Mutations in a nanobody directed at a DUF2604 domain-containing protein

Target, a DUF2604 domain-containing protein from Hyphomicrobiales: MKKPDKTSPEATAHATGSKNKVTLTIVVNGEPVSVEANLNAPLNTVITKALAESGNVGQPPENWELKDEAGNVLDASKKIGDLGLASGVKLFLSLKAGAAG

Starting nanobody (both chains numbered sequentially): QVQLVETGGGLVQAGGSLRLSCAASGRNFSNLIMAWFRQAPGTEREFVALINRDGETLYADSVKGRFVISRDNDKNMAYLQMNSLKSEDTAIYYCGAIRGTGIIGLERKEFWHYWGQGTQVTVSS

In silico complex, binder last:
Amino acid sequence: MKKPDKTSPEATAHATGSKNKVTLTIVVNGEPVSVEANLNAPLNTVITKALAESGNVGQPPENWELKDEAGNVLDASKKIGDLGLASGVKLFLSLKAGAAG
Amino acid sequence: QVQLVETGGGLVQAGGSLRLSCAASGRNFSNLIMAWFRQAPGTEREFVALINRDGETLYADSVKGRFVISRDNDKNMAYLQMNSLKSEDTAIYYCGAIRGTGIIGLERKEFWHYWGQGTQVTVSS
């Protein structure tokens, strides 16, 4: 699976492999989206991407929280690779309870 | 929110070819990742191929060099061209979709949330 999929480096940013990448399933208000993310990036980058992919543009990202399947709110400032997420786990993105609506 | 309908299945002789089509309805086909999976009786649904919105593809080892996935965003269609068919390709073929980006790990059926009802492909010896 590790292989550059881009054509020419002059036309694209990278030809590097996928060893630091992960694909996450983010459920945004019941609608699942797939987000490719870098394990070295903060988890909050996933929130921004998932909102963009799901068309949820009415609230700023800071009004949203990301939870695991057990309902635990994840610390979005942590590096994705440091969260200990199980392979294939779904994360749930929703507006904060009692937050500005 | 996304409905998928497969067509193009049928009976074909070993060594032959068949093209499957998946028509997607709903908004914004161009942000979907499209896939084909297949299931023989008594087995799990297994990955065949995917194409993401950037045109990157991934194939199961068992079909590499024989099958080609493609998409037509103007017609909201995904296709699977199946060549050099073998009896072990006999299965119900399902179109799958999910919105977003990625390729890594998406061969796992648990990542896919929108499914068609399937089309039967039967390869006779």

All structures and binding outcomes described here were computed rather than measured.

The first candidate carried I98V/G100D in CDR3, where I98 lay against target P32, V33 and S34, and G100 grazed target S34 and E53. The pair was predicted to be severely damaging, and the starting nanobody remained the template. No reliable pose emerged. Reduced packing or an aspartate near the acidic target E53 could have been responsible.

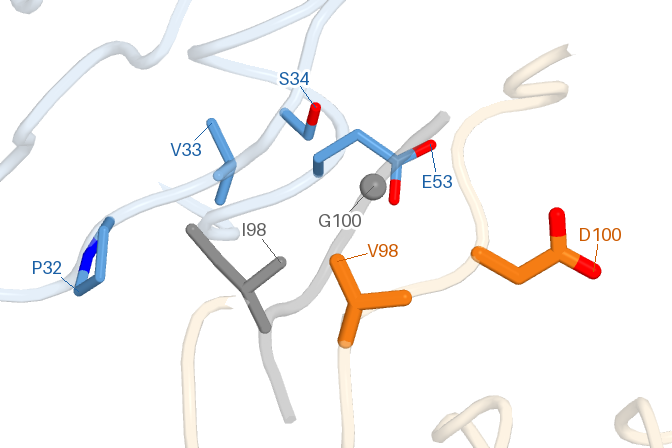
I98V/G100D near target P32, V33, S34 and E53, with old side chains gray, new ones orange and target residues blue. In every panel, a dashed line is a polar contact in that particular model; only those that persist from model to model count as bonds in the text.

F111W enlarged a CDR3 ring that rested on target T25 and G88. The modelled interaction became much weaker, and the mutation was dropped. The nanobody could not be placed with confidence, possibly because the indole was too bulky for this surface.

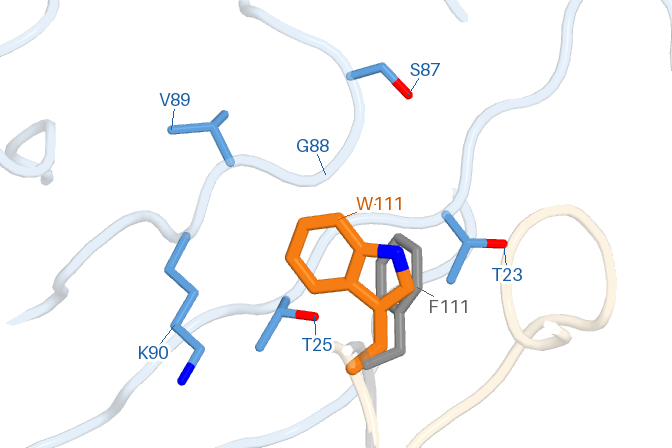
F111W laid onto the template's pose, near target T23, T25 and G88.

H113Y replaced a CDR3 histidine that touched target P32. It was predicted to be beneficial and entered the template. The tyrosine covered target E31 as well as P32, suggesting that its larger ring made fuller use of this strand's surface.

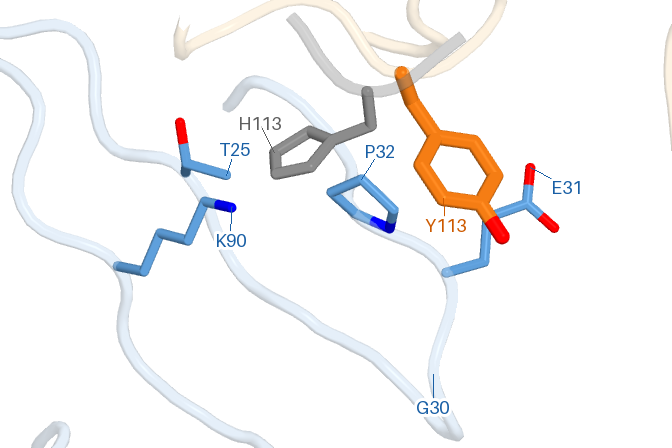
H113Y beside target E31 and P32.

T57E/L106M changed a CDR2 threonine without persistent target contacts and a CDR3 leucine lying on target T23. The pair was computed to be favorable and was carried forward. Binder E57 made no lasting contact, while M106 stayed on target T23 and was joined there by binder F111. Flexible methionine may have let this patch settle, although neither mutation was tested alone.

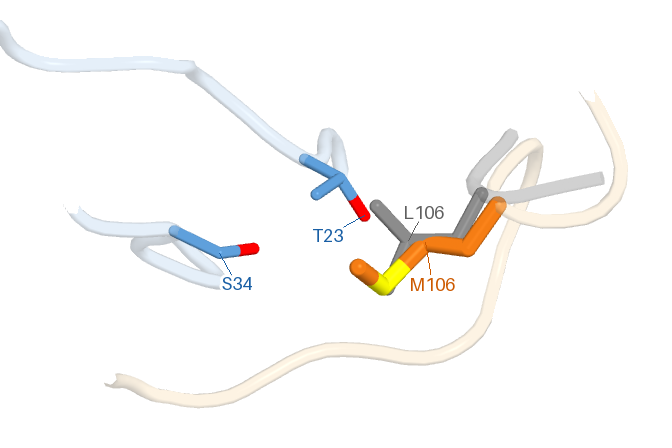
L106M beside target T23 and S34.

R99I/T101M altered CDR3 residues whose backbones hydrogen-bonded to target S34. R99 also formed a salt bridge with target E31, and T101 bonded to the backbone of target E36. The candidate was predicted to weaken binding and was set aside. The bonds to target S34 survived and I99 met target V33, but this packing apparently did not repay the lost polar side-chain contacts.

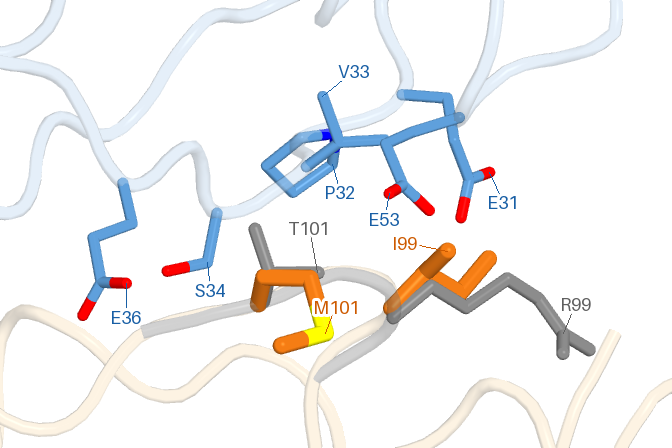
R99I/T101M near target E31, V33, S34 and E36, with the template laid onto the new pose.

R53N/T101Y changed the same threonine together with the CDR2 arginine that formed a salt bridge with target E53. It was computed to be unfavorable and was not kept. Y101 gained packing and a backbone hydrogen bond with target E36, and binder N31 gained a bond to target E53, but binder N53 held no contact. Losing the charge pair may have outweighed these additions.

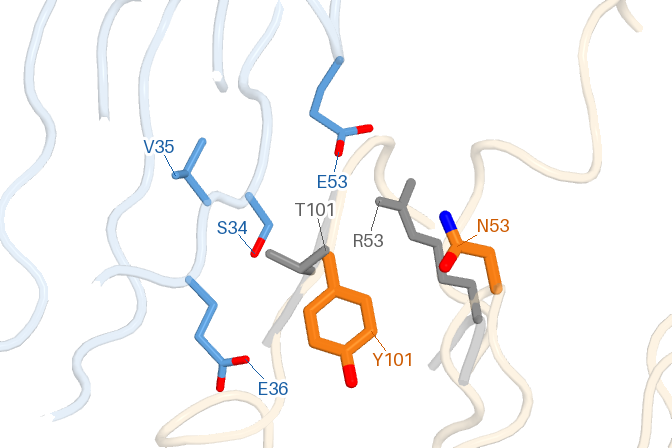
R53N/T101Y near target S34, E36 and E53.

R99L alone replaced the arginine paired with target E31. The modelled interaction weakened, so the template stood. L99 retained only the backbone bond to target S34, the pose shifted, and binder I98 left target V33. In this setting, leucine seemed to give up the salt bridge without finding any packing in return.

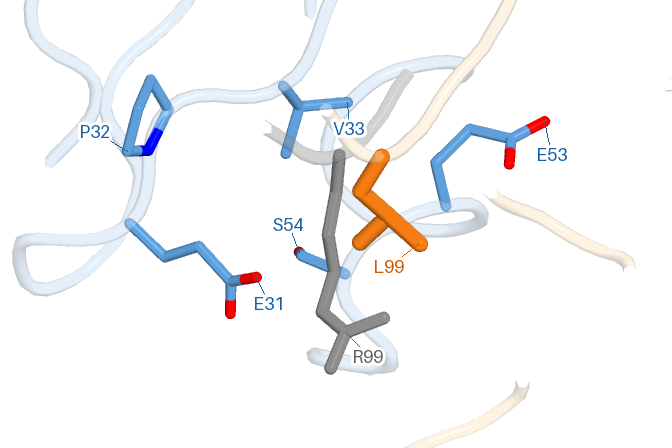
R99L near target E31, V33 and S54.

G102N/Y114F replaced a CDR3 glycine that skimmed target T23 and E36 and a CDR3 tyrosine hydrogen-bonded to target E31. It was predicted to be strongly deleterious and was discarded. N102 bonded to target T23 and S34 and touched V35 and E36, while F114, lacking the hydroxyl, lay on target P32. However, binder R53 lost its salt bridge and T101 its backbone bonds to target S34, suggesting that the new contacts displaced more valuable ones.

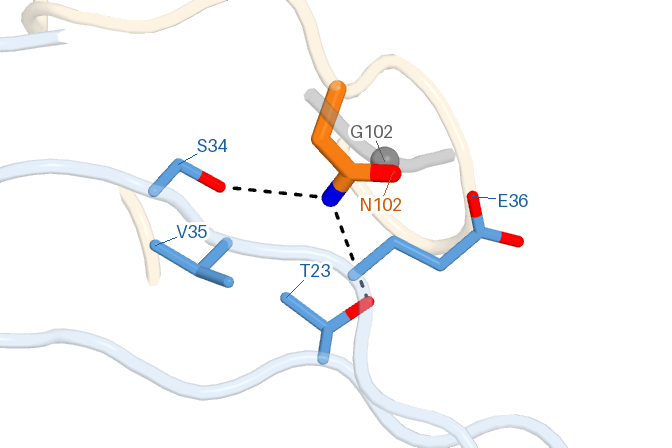
G102N among target T23, S34, V35 and E36.

E56T removed a CDR2 charge that had no stable target partner. It was computed to be unfavorable and was not adopted. T56 also lacked a partner, yet CDR3 rearranged: the G102 and I103 backbones gained bonds to target S34 and T23, respectively, while I98 left target V33 and T101 lost some hydrogen bonding. These indirect changes did not clearly explain the result.

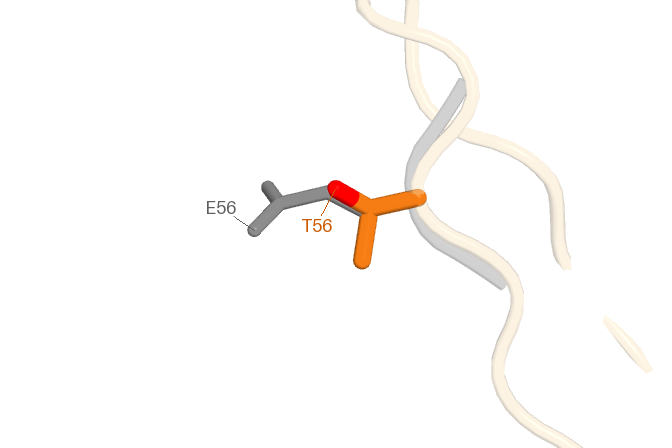
E56T with the template laid onto the new pose and no target residue close enough to draw.

T101A/Y113A shortened the threonine bonded to the target E36 backbone and the tyrosine covering target E31 and P32. The pair was predicted to be damaging and was dropped. In a shifted pose, A101 kept only its backbone bonds to target S34, and A113 reached only target P32. A new bond from the binder F111 backbone to target T25 apparently could not compensate.

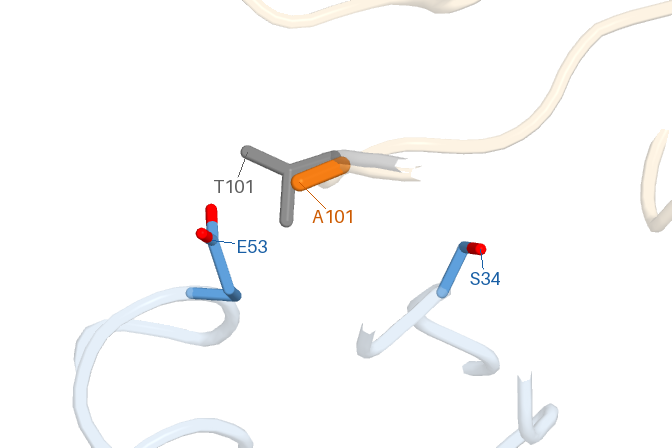
T101A near target S34 and E53, with the template laid onto the new pose.

F29S/N31H/R99L/I104R spanned CDR1 and CDR3. Binder F29 had no regular contact, N31 bonded to the target E53 backbone, R99 paired with target E31, and I104 touched target S18 and K21. The combination was predicted to strengthen binding and became the template. The pose shifted, with H31 keeping the bond to target E53 and also packing against it, and L99 settling on target E31, V33 and S54. R104 retained contact with target K21 and a backbone bond to T23, while S29 remained unengaged.

Elsewhere, binder N28 and G102 gained bonds to the backbones of target S54 and S34, respectively. Binder I98 left target V33, T101 kept only its backbone pairing with target S34, and E56 approached the like-charged target E36. Because R99L alone had been unfavorable, the accompanying mutations may have helped leucine find its packing, but no single one could be credited.

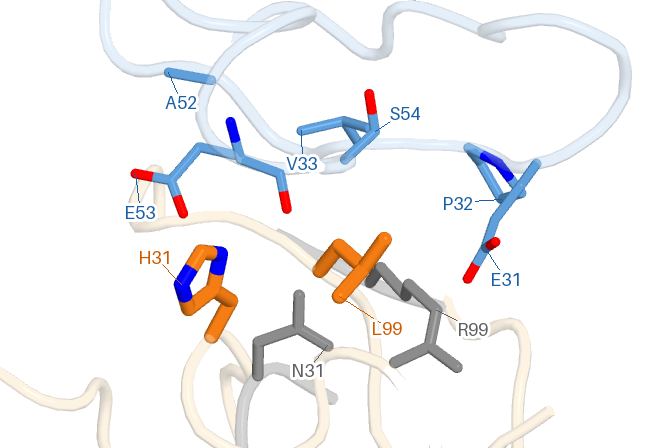
N31H/R99L near target E31, V33, E53 and S54.

R53W/G102T/R104S/E107F changed the arginine paired with target E53, the glycine bonded to target S34, the arginine on target K21 and an unengaged CDR3 glutamate. It was computed to be highly unfavorable and was rejected. No dependable pose was obtained, leaving salt-bridge loss and crowding by a branched residue at binder position 102 as plausible causes.

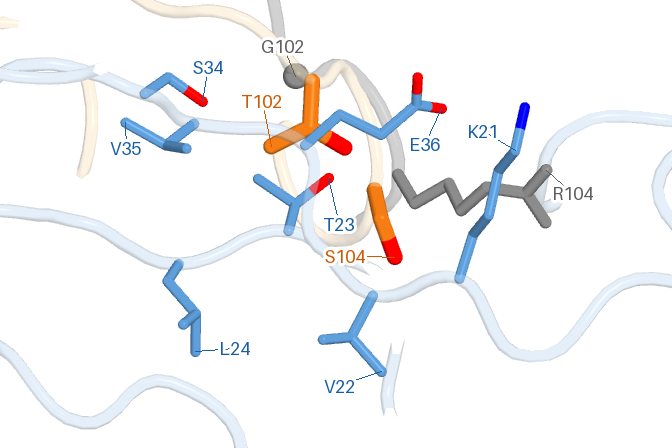
G102T/R104S laid onto the template's pose, near target K21, T23 and S34.

G102A/Y113H added a methyl group to the glycine bonded to target S34 and reverted the tyrosine on target E31 and P32. It was predicted to be neutral, and the template was retained. A102 preserved the backbone bonds and fitted against target T23, S34, V35 and E36. H113 touched only target P32, while binder Y114 packed against target E31. Binder E56 moved away from target E36, and R104 left target K21. Gains and losses may have cancelled.

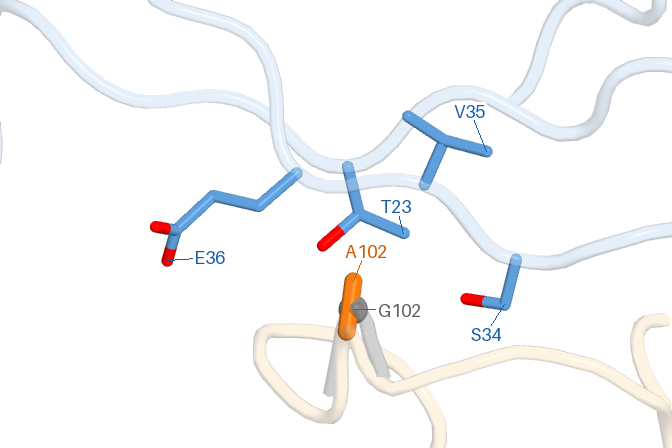
G102A among target T23, S34, V35 and E36.

L58M exchanged a CDR2 residue with no sustained target contact. It was predicted to be tolerated, without an advantage, and was not carried forward. M58 likewise stayed unengaged, which probably explained the indifference. Elsewhere, binder N28 gained packing on target S54 and M106 lost it on target T23.

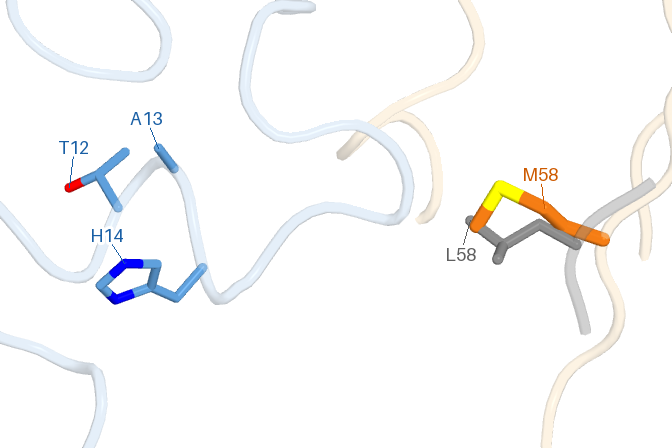
L58M with target T12, A13 and H14.

H31N/I98R/L99R/T101W altered binder H31 on target E53, I98 on target P32 and S34, L99 on target E31, V33 and S54, and T101, paired with the target S34 backbone. The modelled interaction became far weaker, and the candidate was discarded. Its pose was uncertain, but bulky and charged side chains may have kept CDR3 from lying along the target strand.

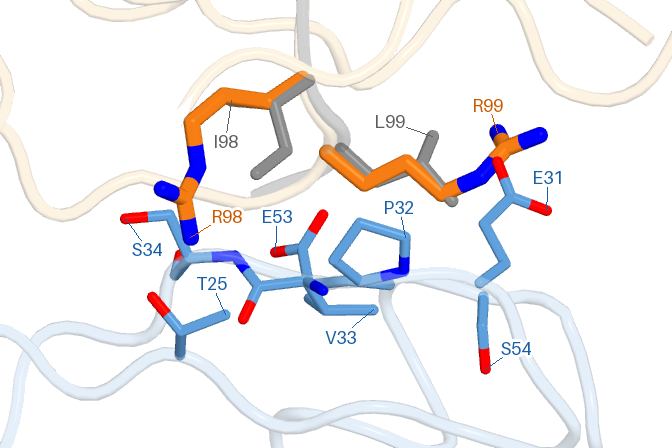
I98R/L99R laid onto the template's pose, near target E31, P32, V33 and S34.

R53Q/G100K/E107P/Y113S replaced the salt-bridge partner of target E53, a glycine brushing target V33, S34 and E53, an unengaged glutamate, and the ring on target E31 and P32. It was predicted to be severely deleterious and was not kept. With no trustworthy pose, lost contacts could not be distinguished from possible distortion of CDR3 by lysine or proline.

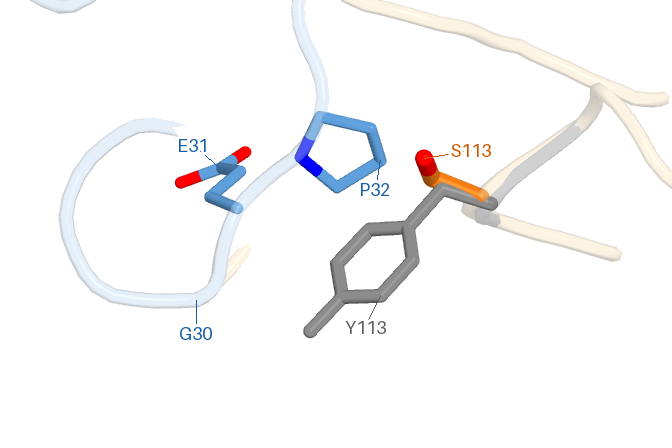
Y113S laid onto the template's pose, near target G30, E31 and P32.

Y59W/T101Y enlarged a CDR2 tyrosine without lasting contacts and the threonine paired with the target S34 backbone. It was predicted to weaken binding greatly, leaving the template unchanged. W59 reached target K3 and P4, and Y101 kept the backbone bond, so the contacts did not account for so large a loss.

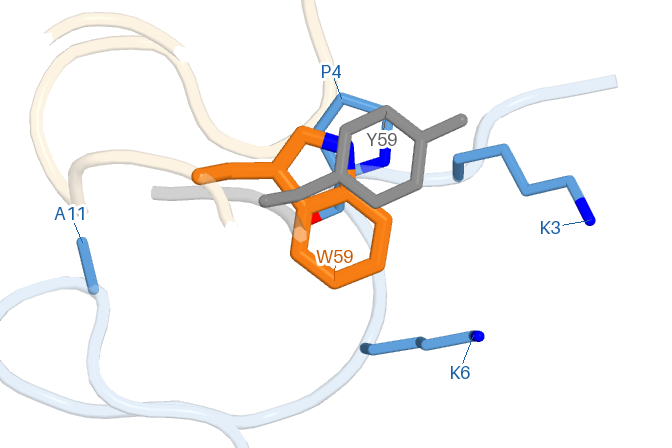
Y59W near target K3 and P4.

L99I substituted an isomer for the leucine on target E31, V33 and S54. It was computed to be unfavorable and was set aside. I99 kept the backbone bond to target S34 and the packing on E31 and V33, but met target E53 instead of S54 as the pose shifted. Branching nearer the backbone probably suited this site less well.

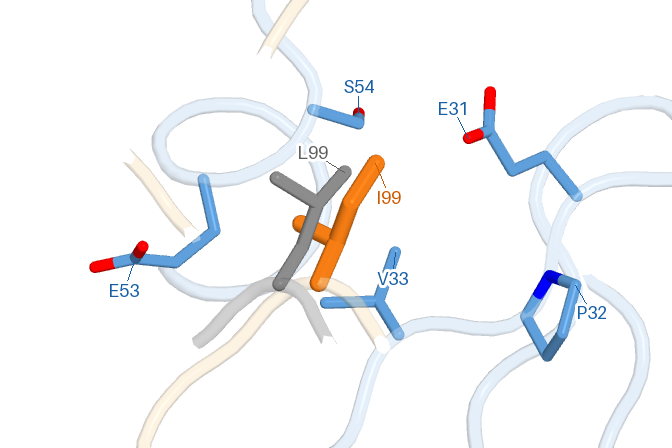
L99I near target E31, V33, E53 and S54.

The best design carried F29S/N31H/T57E/R99L/I104R/L106M/H113Y. It had a confidently modelled interface and was predicted to be far more favorable than the starting nanobody.

Final sequence: QVQLVETGGGLVQAGGSLRLSCAASGRNSSHLIMAWFRQAPGTEREFVALINRDGEELYADSVKGRFVISRDNDKNMAYLQMNSLKSEDTAIYYCGAILGTGIRGMERKEFWYYWGQGTQVTVSS

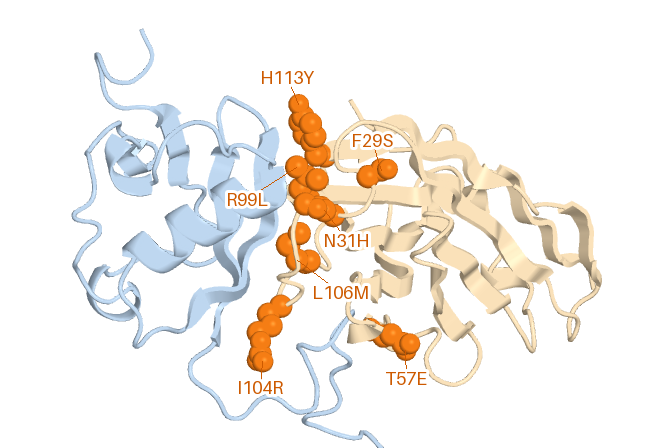
The final complex, with the target pale blue, the nanobody pale orange and side chains that differ from the start as orange spheres.

Overall, the predictions favored a CDR3 lying along the target's strands, with backbone bonds from binder T101 and G102 to target S34 and from R104 to target T23. Nonpolar side chains flanked these bonds: I98 on target P32 and S34, M106 on target T23, and F111 on target G88. Leucine at binder position 99 outperformed isoleucine, but replaced arginine favorably only alongside other mutations. Tyrosines at binder positions 113 and 114 suited the patch at target E31 and P32, while target E53 was served by a positive charge at binder position 53 and a hydrogen-bonding residue at 31.

Single mutations argued against tryptophan at binder position 111 and threonine at 56. Evidence from combinations, and therefore less certain, favored keeping binder R53, I98, G100 and T101 and avoiding anything larger than alanine at 102. Added contacts were not predicted to help when the salt bridge to target E53 or the backbone pairing with target S34 was lost.